# A nanobody against an SseB domain protein

The target is an SseB protein N-terminal domain-containing protein from the archaeal family Sulfolobaceae, and the sequence used may be just one domain of it.

Target sequence: MDKELLNFLLNNEPQRIYKDDKYLEILNKLSEIDAKLQLLLKSKPNKSICEQILGKTYVIVSASEIDPKLHPSLFILDLDGEKVLVTFKDTIELLKMYFMIYKDQVEIKIPRRLTPLFGFLKKNGLIYLDHEDMTYKFV

Starting nanobody (VHH): QVQLQESGGGLVQPGGSLRLSCAASGSSTDIDVMGWYRQAPGKQRELVAAITDDGRTAYADSVKGRFTISRDNAKNTVYLQMNSLKPEDTAVYYCTAIDAETEDLYWGQGTQVTVSS

Backbone model:
Amino acid sequence: MDKELLNFLLNNEPQRIYKDDKYLEILNKLSEIDAKLQLLLKSKPNKSICEQILGKTYVIVSASEIDPKLHPSLFILDLDGEKVLVTFKDTIELLKMYFMIYKDQVEIKIPRRLTPLFGFLKKNGLIYLDHEDMTYKFV
Amino acid sequence: QVQLQESGGGLVQPGGSLRLSCAASGSSTDIDVMGWYRQAPGKQRELVAAITDDGRTAYADSVKGRFTISRDNAKNTVYLQMNSLKPEDTAVYYCTAIDAETEDLYWGQGTQVTVSS
């Protein structure tokens, strides 16, 4: 809380903000409100899968945490029977467009926000470079 | 936001030709890659052709030599010249564009192409 704003609220006169009885009372109430807000934030449900993807481009979650029937816009790829990779179908189509147009140069041309997804797919053998046409393809 | 409007679809006999057009408009006109997808009934959507703002092109194997993608950057318009059409080319054709700034992919509403005797 800005001390000058607090002083204005307490007495409406143009004075420096001081720690008097009313000022301290307001600060204590603000501290209580902040503590209650922190408790509410701790109890807030986790972000939806869609919100997590918007922040990270893709996520890896337990297969039990996602029902494909509830998320028709999501691309869900099984990794090991327990974990799945989840991203938007449009993100996959964006990758495919870059694979087609930039071929073996795609690693340097891909949008920076897609680099972690591309790297994950490549590292885990989920895409490969087809040397017949020099194009990355999904396994 | 980018809005895409396709035109030029229709009914054509095998061996015929069509030219699709798609104009991009909206608050952003800096368009990186434009392209065409198609989706036949009961099939998955497939990438047909793409073109960069500096004129680099790529084509699906199924259309190479028959289809030509081109672009007019001044009009933010992409074209697909489709020659030697086959019944297998029957699909809804969707224009796509990538906003250069946000890197988001946008889709048009689609235009029907039907190749039938």

The site is mainly helical. Target residues Leu94, Met97, Tyr98, Met100, Ile101 and Tyr102 form a largely hydrophobic surface, with Asp90, Glu93, Pro111 and Arg113 nearby.

All structures and binding outcomes here come from computation, and none has been measured. Numbering runs sequentially along each chain and follows no antibody scheme. Every change is made in the binder, and each trial is compared with the baseline, the best design up to that point.

## The CDR loops across the site

In the binder's CDR3, Glu103 rests on target Pro111 and holds Arg113 through a salt bridge and a backbone hydrogen bond. Binder Asp104 grazes Arg113, and Leu105 lies against target Glu93 and Leu94. What do E103F, D104G and L105A together do to binding?

They greatly impair predicted binding. Phe103 keeps only Pro111, Gly104 has no steady contact, and Ala105 hardly reaches Leu94. Losing both the Arg113 interactions and the leucine's bulk probably outweighs new packing by binder Val33 and Ala50.

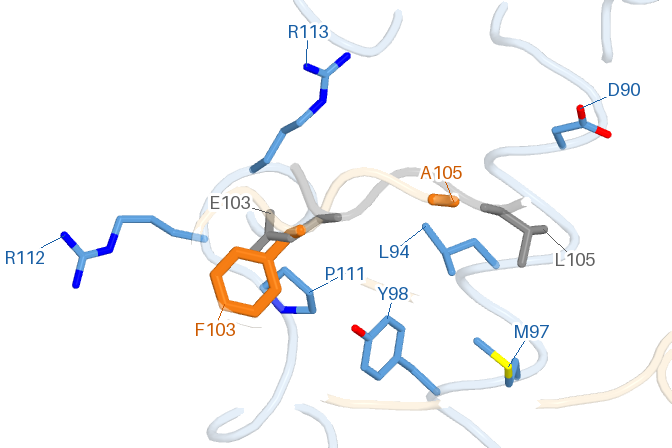
E103F and L105A near target Leu94, Pro111 and Arg113, with old side chains gray, new ones orange and target residues blue. Here and below, any dashes link polar atoms that lie close in one sampled model; the text follows the consensus of the predictions, so the two can differ.

Binder Asp32 in CDR1 hydrogen-bonds to target Tyr98, Ile51 in CDR2 brushes target Ile101, and Glu103 pairs with target Arg113. Do D32G, I51S and E103R make a better, worse or equivalent binder?

A far worse one is predicted, with no reliable bound arrangement. Arg103 may be repelled by target Arg113, but glycine also gives up a hydrogen-bonding side chain, and the effects cannot be separated.

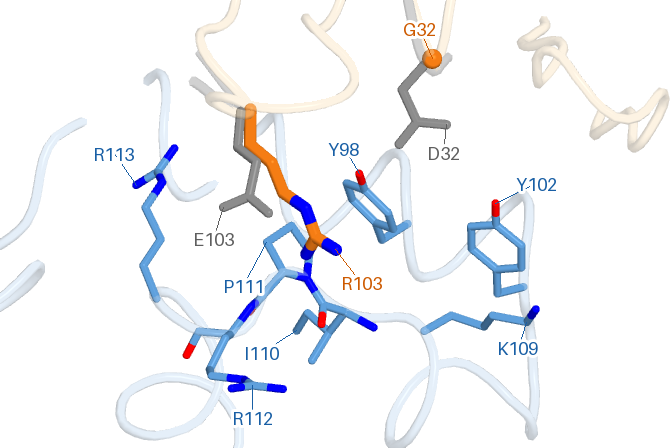
E103R and D32G laid onto the baseline's pose, near target Tyr98, Pro111 and Arg113.

In CDR2, binder Arg56 lies against target Ile101 and Tyr102 and hydrogen-bonds to the Ile101 backbone, while Ala58 meets target Met100 and Ile101. Binder Ile98 in CDR3 sits on target Leu94, Met97 and Tyr98. With R56Y, A58W and I98E, would binding be stronger or weaker?

Much weaker, by prediction, and the complex cannot be placed with confidence. Glutamate would bring a charge into a hydrophobic patch, and the two rings may crowd target Ile101. Any of these could be responsible.

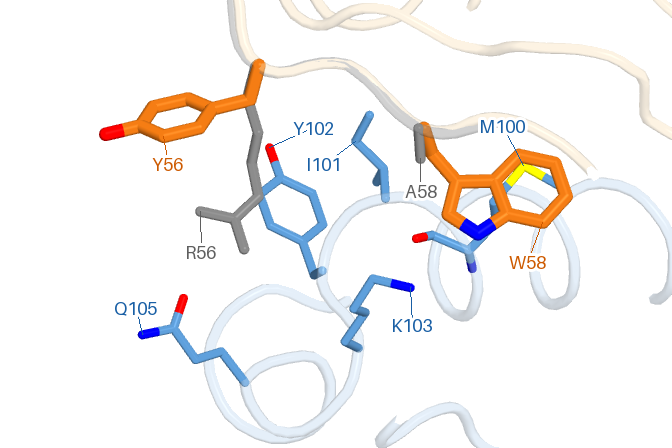
R56Y and A58W laid onto the baseline's pose, near target Met100, Ile101 and Tyr102.

Binder Glu103 still pairs with target Arg113, and Leu105 still covers target Glu93 and Leu94. How do E103R and L105F affect binding?

They severely impair predicted binding, leaving no trustworthy pose. Both variants with Arg103 behave this way, which fits repulsion from target Arg113, although the larger Phe105 may contribute.

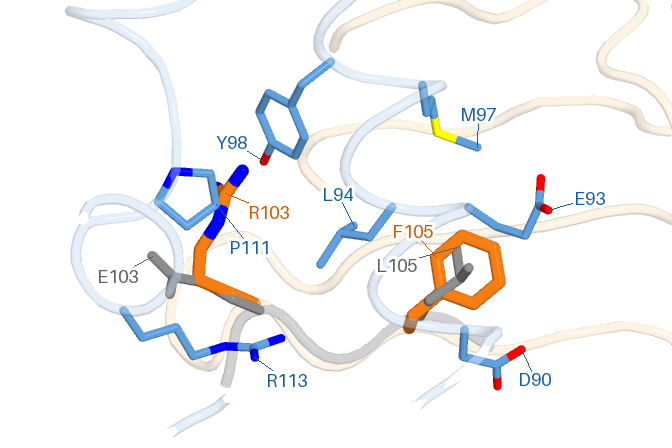
E103R and L105F laid onto the baseline's pose, near target Glu93, Leu94 and Arg113.

## CDR1 and CDR2 beside target Ile101

Binder Asp32 hydrogen-bonds to target Tyr98, and binder Tyr59 in CDR2 just reaches target Met100. Is the design with D32Y and Y59G better, worse or equivalent?

It is a worse binder in the prediction. Tyr32 bonds to target Tyr102 instead, Gly59 still skims Met100, and binder Val33 and Ala50 gain contact with target Ile101. These contacts do not explain the decline, though removing Tyr59 might loosen the nanobody's own structure.

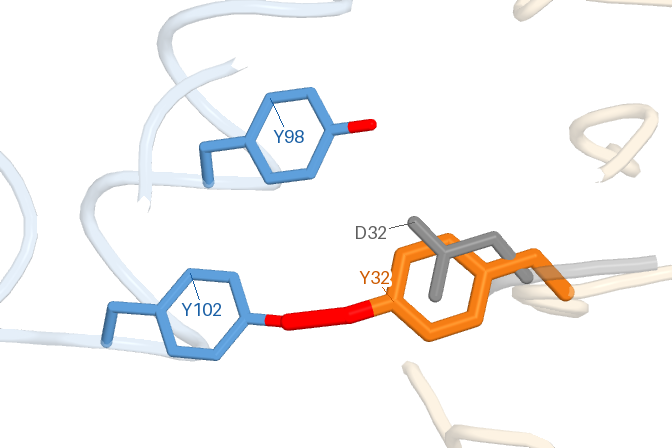
D32Y beside target Tyr98 and Tyr102.

Binder Thr57 in CDR2 has no lasting contact with the target. Would T57Q give a stronger or weaker binder?

Neither, as predicted binding is comparable to before. Binder Ala50 picks up target Ile101, but Gln57 finds no steady partner, so the swap probably matters little. The starting design remains the baseline.

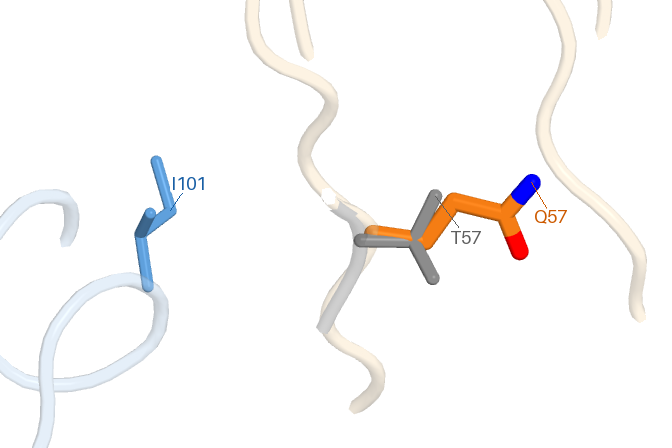
T57Q near target Ile101.

What does D32H alone do to binding, given that binder Asp32 hydrogen-bonds to target Tyr98?

It enhances predicted binding, and His32 joins the baseline. The histidine bonds to target Tyr102, while binder Val33 and Ala50 settle against target Ile101. The Tyr32 variant made these contacts too, so they cannot be the whole explanation. A compact polar ring may fit better here, or Y59G may have masked a benefit from tyrosine.

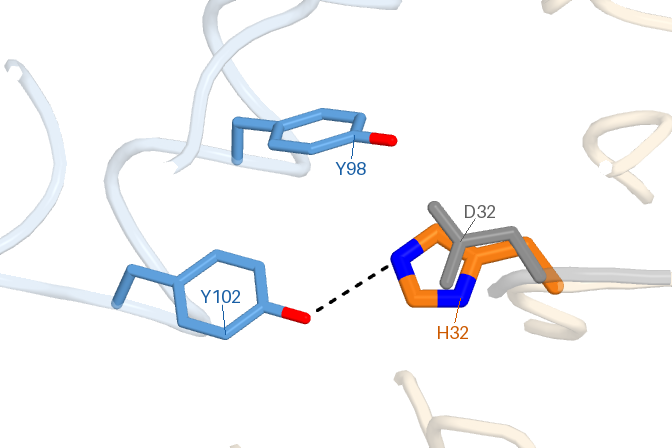
D32H beside target Tyr98 and Tyr102.

Binder Val33 in CDR1 now contacts target Met97 and Ile101, and Thr52 in CDR2 also meets Ile101. Do V33N and T52P make a better, worse or equivalent binder?

A much worse binder is predicted. Pro52 keeps Ile101, but Asn33 only skims target Met97, Tyr98 and Ile101, and binder His32 loses its bond to Tyr102. A polar amide probably suits this greasy surface poorly, and proline may also distort CDR2.

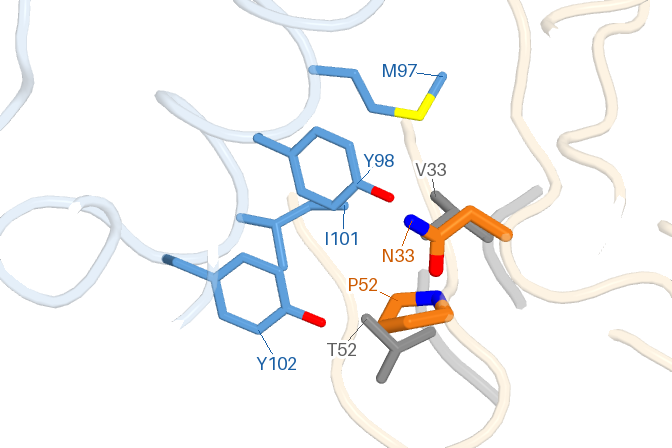
V33N and T52P near target Met97, Tyr98, Ile101 and Tyr102.

## The surface between target Asp90 and Arg113

Binder His32 bonds to target Tyr102. In this baseline, binder Glu103 keeps target Pro111 and the backbone hydrogen bond with Arg113, but shows no salt bridge. Would H32M with E103V strengthen or weaken binding?

Predicted binding is far weaker. Val103 retains both contacts and adds target Leu94, whereas Met32 makes no hydrogen bond and merely grazes target Tyr98. Binder Ile98 also loses Tyr98. The contacts point to the missing histidine as the likelier cause.

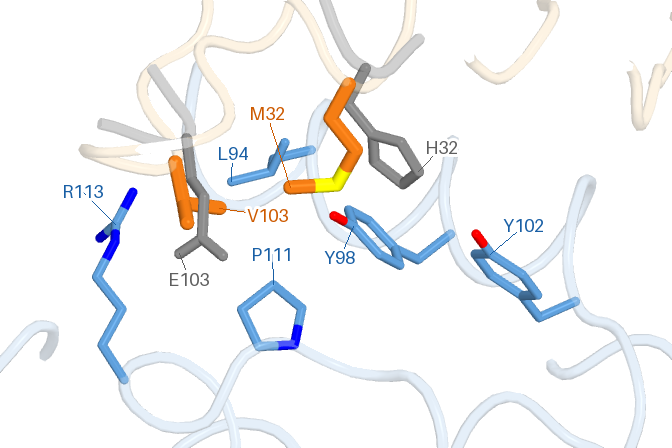
E103V and H32M near target Leu94, Tyr98, Tyr102, Pro111 and Arg113.

Binder Leu105 now lies against target Asp90 and Glu93. What does L105N do to binding?

It impairs predicted binding. Asn105 has only a faint contact with target Leu94, binder Val33 loses target Ile101, and framework Tyr37 loses target Met97. Although its neighbors are acidic, leucine seems to supply a nonpolar fit that asparagine cannot reproduce.

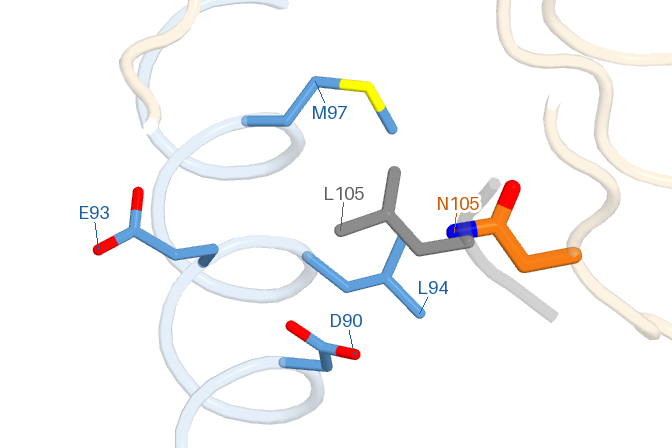
L105N near target Asp90, Glu93, Leu94 and Met97.

Binder Arg56 rests along target Ile101 and Tyr102, and Glu103 meets target Pro111 and Arg113. Is the combination of R56F and E103M better, worse or equivalent?

It is predicted to be far worse. Phe56 scarcely reaches Ile101, and Met103 contacts target Tyr98 and Pro111 without the backbone bond to Arg113. Binder His32 switches from Tyr102 to Tyr98. Lost contacts in either CDR2 or CDR3 could account for the result.

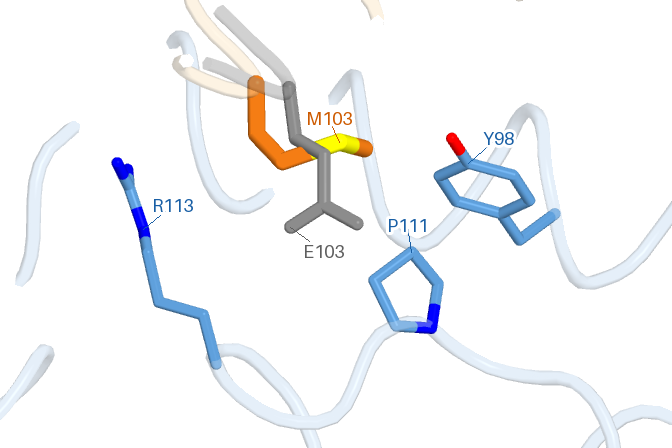
E103M near target Tyr98, Pro111 and Arg113.

If R56F alone replaces the arginine lying on target Ile101 and Tyr102, is the binder stronger or weaker?

Much weaker in the prediction, so this change could explain the previous trial by itself. Phe56 only brushes target Ile101 and Lys109, and binder Tyr37 loses its bond to the backbone of target Glu93. Arginine's long, flexible chain probably follows this surface in a way that a rigid ring cannot.

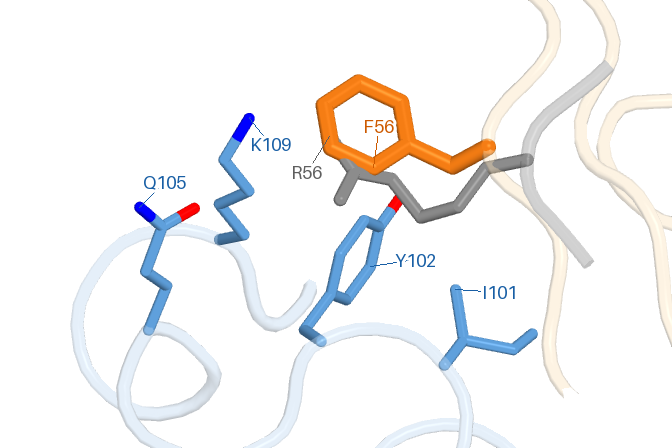
R56F near target Ile101, Tyr102 and Lys109.

Binder Glu103 contacts target Pro111 and bonds through the backbone with Arg113. What effect does E103Y have on binding?

It leaves predicted binding about unchanged and is not carried forward. Tyr103 preserves both contacts, and binder His32 adds packing and a hydrogen bond with target Tyr98. A negative charge at 103 appears dispensable in this baseline.

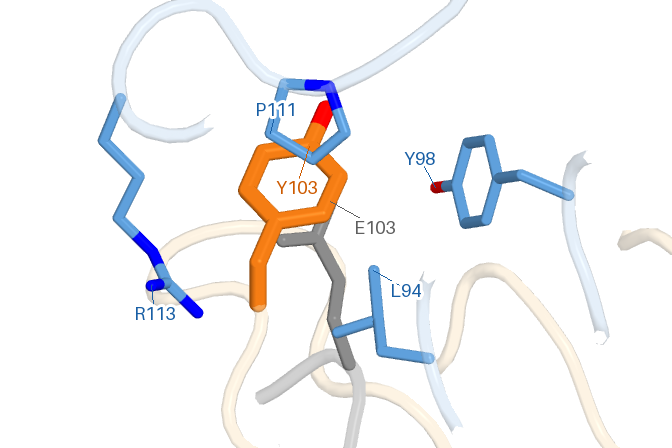
E103Y near target Leu94, Tyr98, Pro111 and Arg113.

With binder Glu103 on target Pro111 and Arg113, and Leu105 on target Asp90 and Glu93, do E103M and L105W give a better, worse or equivalent binder?

A worse one is predicted. Met103 contacts target Leu94, Pro111 and Arg113 but lacks the backbone bond, while Trp105 spreads over Glu93, Leu94 and Met97. Binder His32 trades Tyr102 for Tyr98, and Tyr37 loses its bond to the Glu93 backbone. The bulkier pair may shift the nanobody away from its hydrogen-bonding partners.

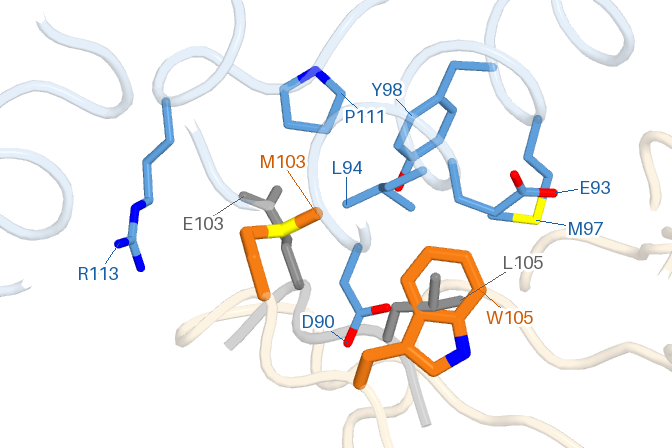
L105W and E103M near target Glu93, Leu94, Met97, Pro111 and Arg113.

## Around target Leu94, Met97 and Ile101

Binder Val33 touches target Met97 and Ile101, and Glu103 touches target Pro111 and Arg113. Would V33I with E103V make binding stronger or weaker?

Stronger, by prediction, and both changes enter the baseline. Ile33 lies on target Met97 and Tyr98. Val103 adds Leu94 while keeping Pro111 and the backbone bond, and binder His32 now packs and bonds with both target tyrosines. Closer hydrophobic packing is a plausible reason, though neither change is tested alone. Val103 also appeared with H32M, which strengthens the suspicion that Met32 caused that decline.

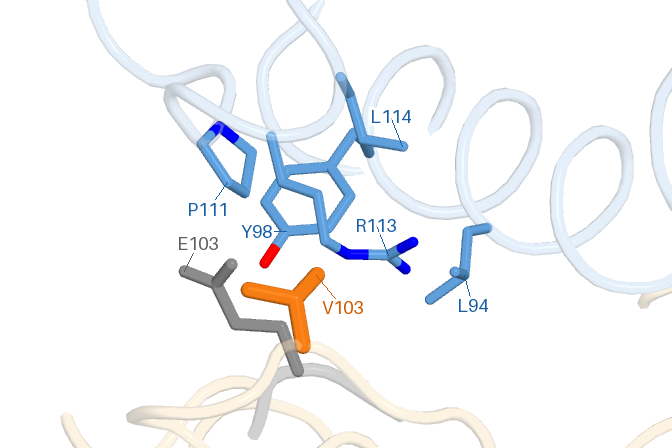
E103V near target Leu94, Pro111, Arg113 and Leu114.

Binder Thr57 now grazes target Ile101, Ala58 sits against target Met100 and Ile101, and Asp104 has no steady partner. What do T57P, A58G and D104T do to binding?

They enhance predicted binding, and all three are carried forward. The new residues touch the target only lightly: Pro57 at Ile101, Gly58 at Met100 and Ile101, and Thr104 at Leu94. Elsewhere, binder Leu47 gains target Lys96 and Thr52 gains Tyr102, although binder Lys64 approaches the like-charged target Lys103. Proline and glycine may reshape CDR2 to seat its neighbors better, but no single change can be credited.

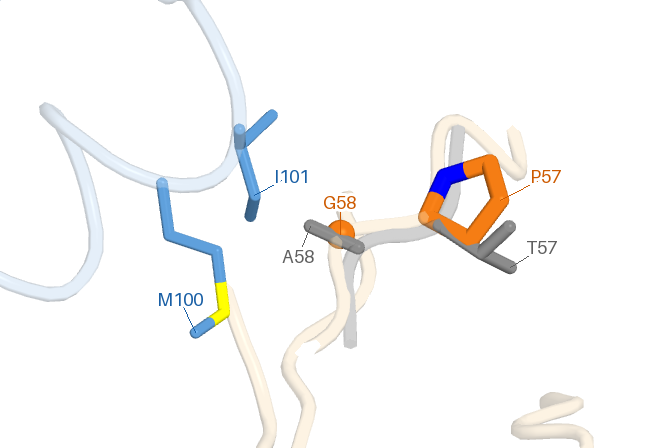
A58G and T57P beside target Met100 and Ile101.

Binder Ala50 in CDR2 sits against target Ile101. Does A50Y make a better, worse or equivalent binder?

A far worse binder is predicted, and no dependable complex emerges. The methyl group already reaches the target, so there is probably no room for a tyrosine ring.

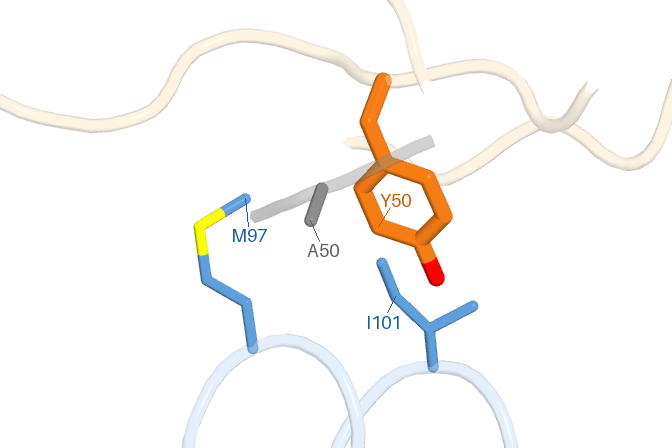
A50Y near target Met97 and Ile101.

Binder Ile98 covers target Leu94, Met97 and Tyr98. Binder Val103 now meets target Leu94, Pro111, Arg113 and Leu114, and Leu105 meets Asp90 and Glu93. With I98L, V103A and L105T, would binding be stronger or weaker?

Far weaker in the prediction. Leu98 keeps only Leu94, Thr105 keeps only Asp90, and Ala103 makes just glancing contacts. Binder His32 also loses target Tyr102. Reshaping and shrinking these side chains together probably leaves CDR3 too loosely packed.

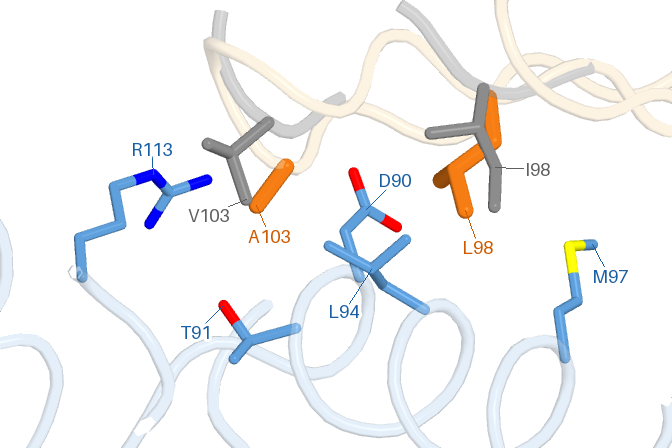
V103A and I98L, with the baseline binder laid onto the new pose, near target Leu94, Met97 and Arg113.

## The interface as a whole

The best design carries D32H, V33I, T57P, A58G, E103V and D104T. It is predicted to bind far better than the starting nanobody, and its interface is modelled with confidence.

Final sequence: QVQLQESGGGLVQPGGSLRLSCAASGSSTDIHIMGWYRQAPGKQRELVAAITDDGRPGYADSVKGRFTISRDNAKNTVYLQMNSLKPEDTAVYYCTAIDAETVTLYWGQGTQVTVSS

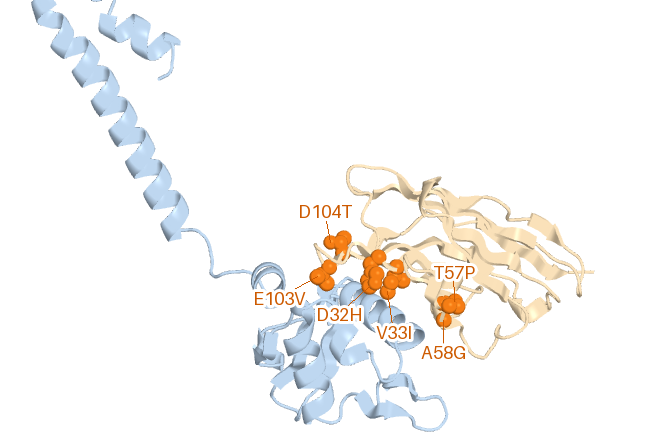
The whole final complex, with the target pale blue, the binder pale orange and side chains that differ from the start as orange spheres.

The predictions favor close hydrophobic cover of target Leu94, Met97, Tyr98 and Ile101, supplied by branched side chains such as binder Ile33 and Ile98. They also favor histidine at binder position 32, where it can both pack and hydrogen-bond with target Tyr98 and Tyr102. In CDR2 they favor small Ala50 against target Ile101 and long, flexible Arg56, which in the final model bonds to the Ile101 backbone. Pro57, Gly58 and Thr104 are supported only as a group.

At binder position 103, valine alongside Ile33 suits the patch around target Leu94, Pro111, Arg113 and Leu114, and no salt bridge seems necessary. Leucine is preferred at 105, against target Asp90 and Glu93. Framework residues complete the interface, with Tyr37 bonding to target Glu93, Trp107 bonding to Asp90, and Leu47 lying on Lys96, Met97 and Met100, though none of them was varied.

The clearest changes to avoid, by prediction, are tyrosine at binder position 50, phenylalanine at 56 and asparagine at 105. Combined changes also argue, less firmly, against arginine at 103, methionine at 32, and polar or charged side chains at 33 and 98.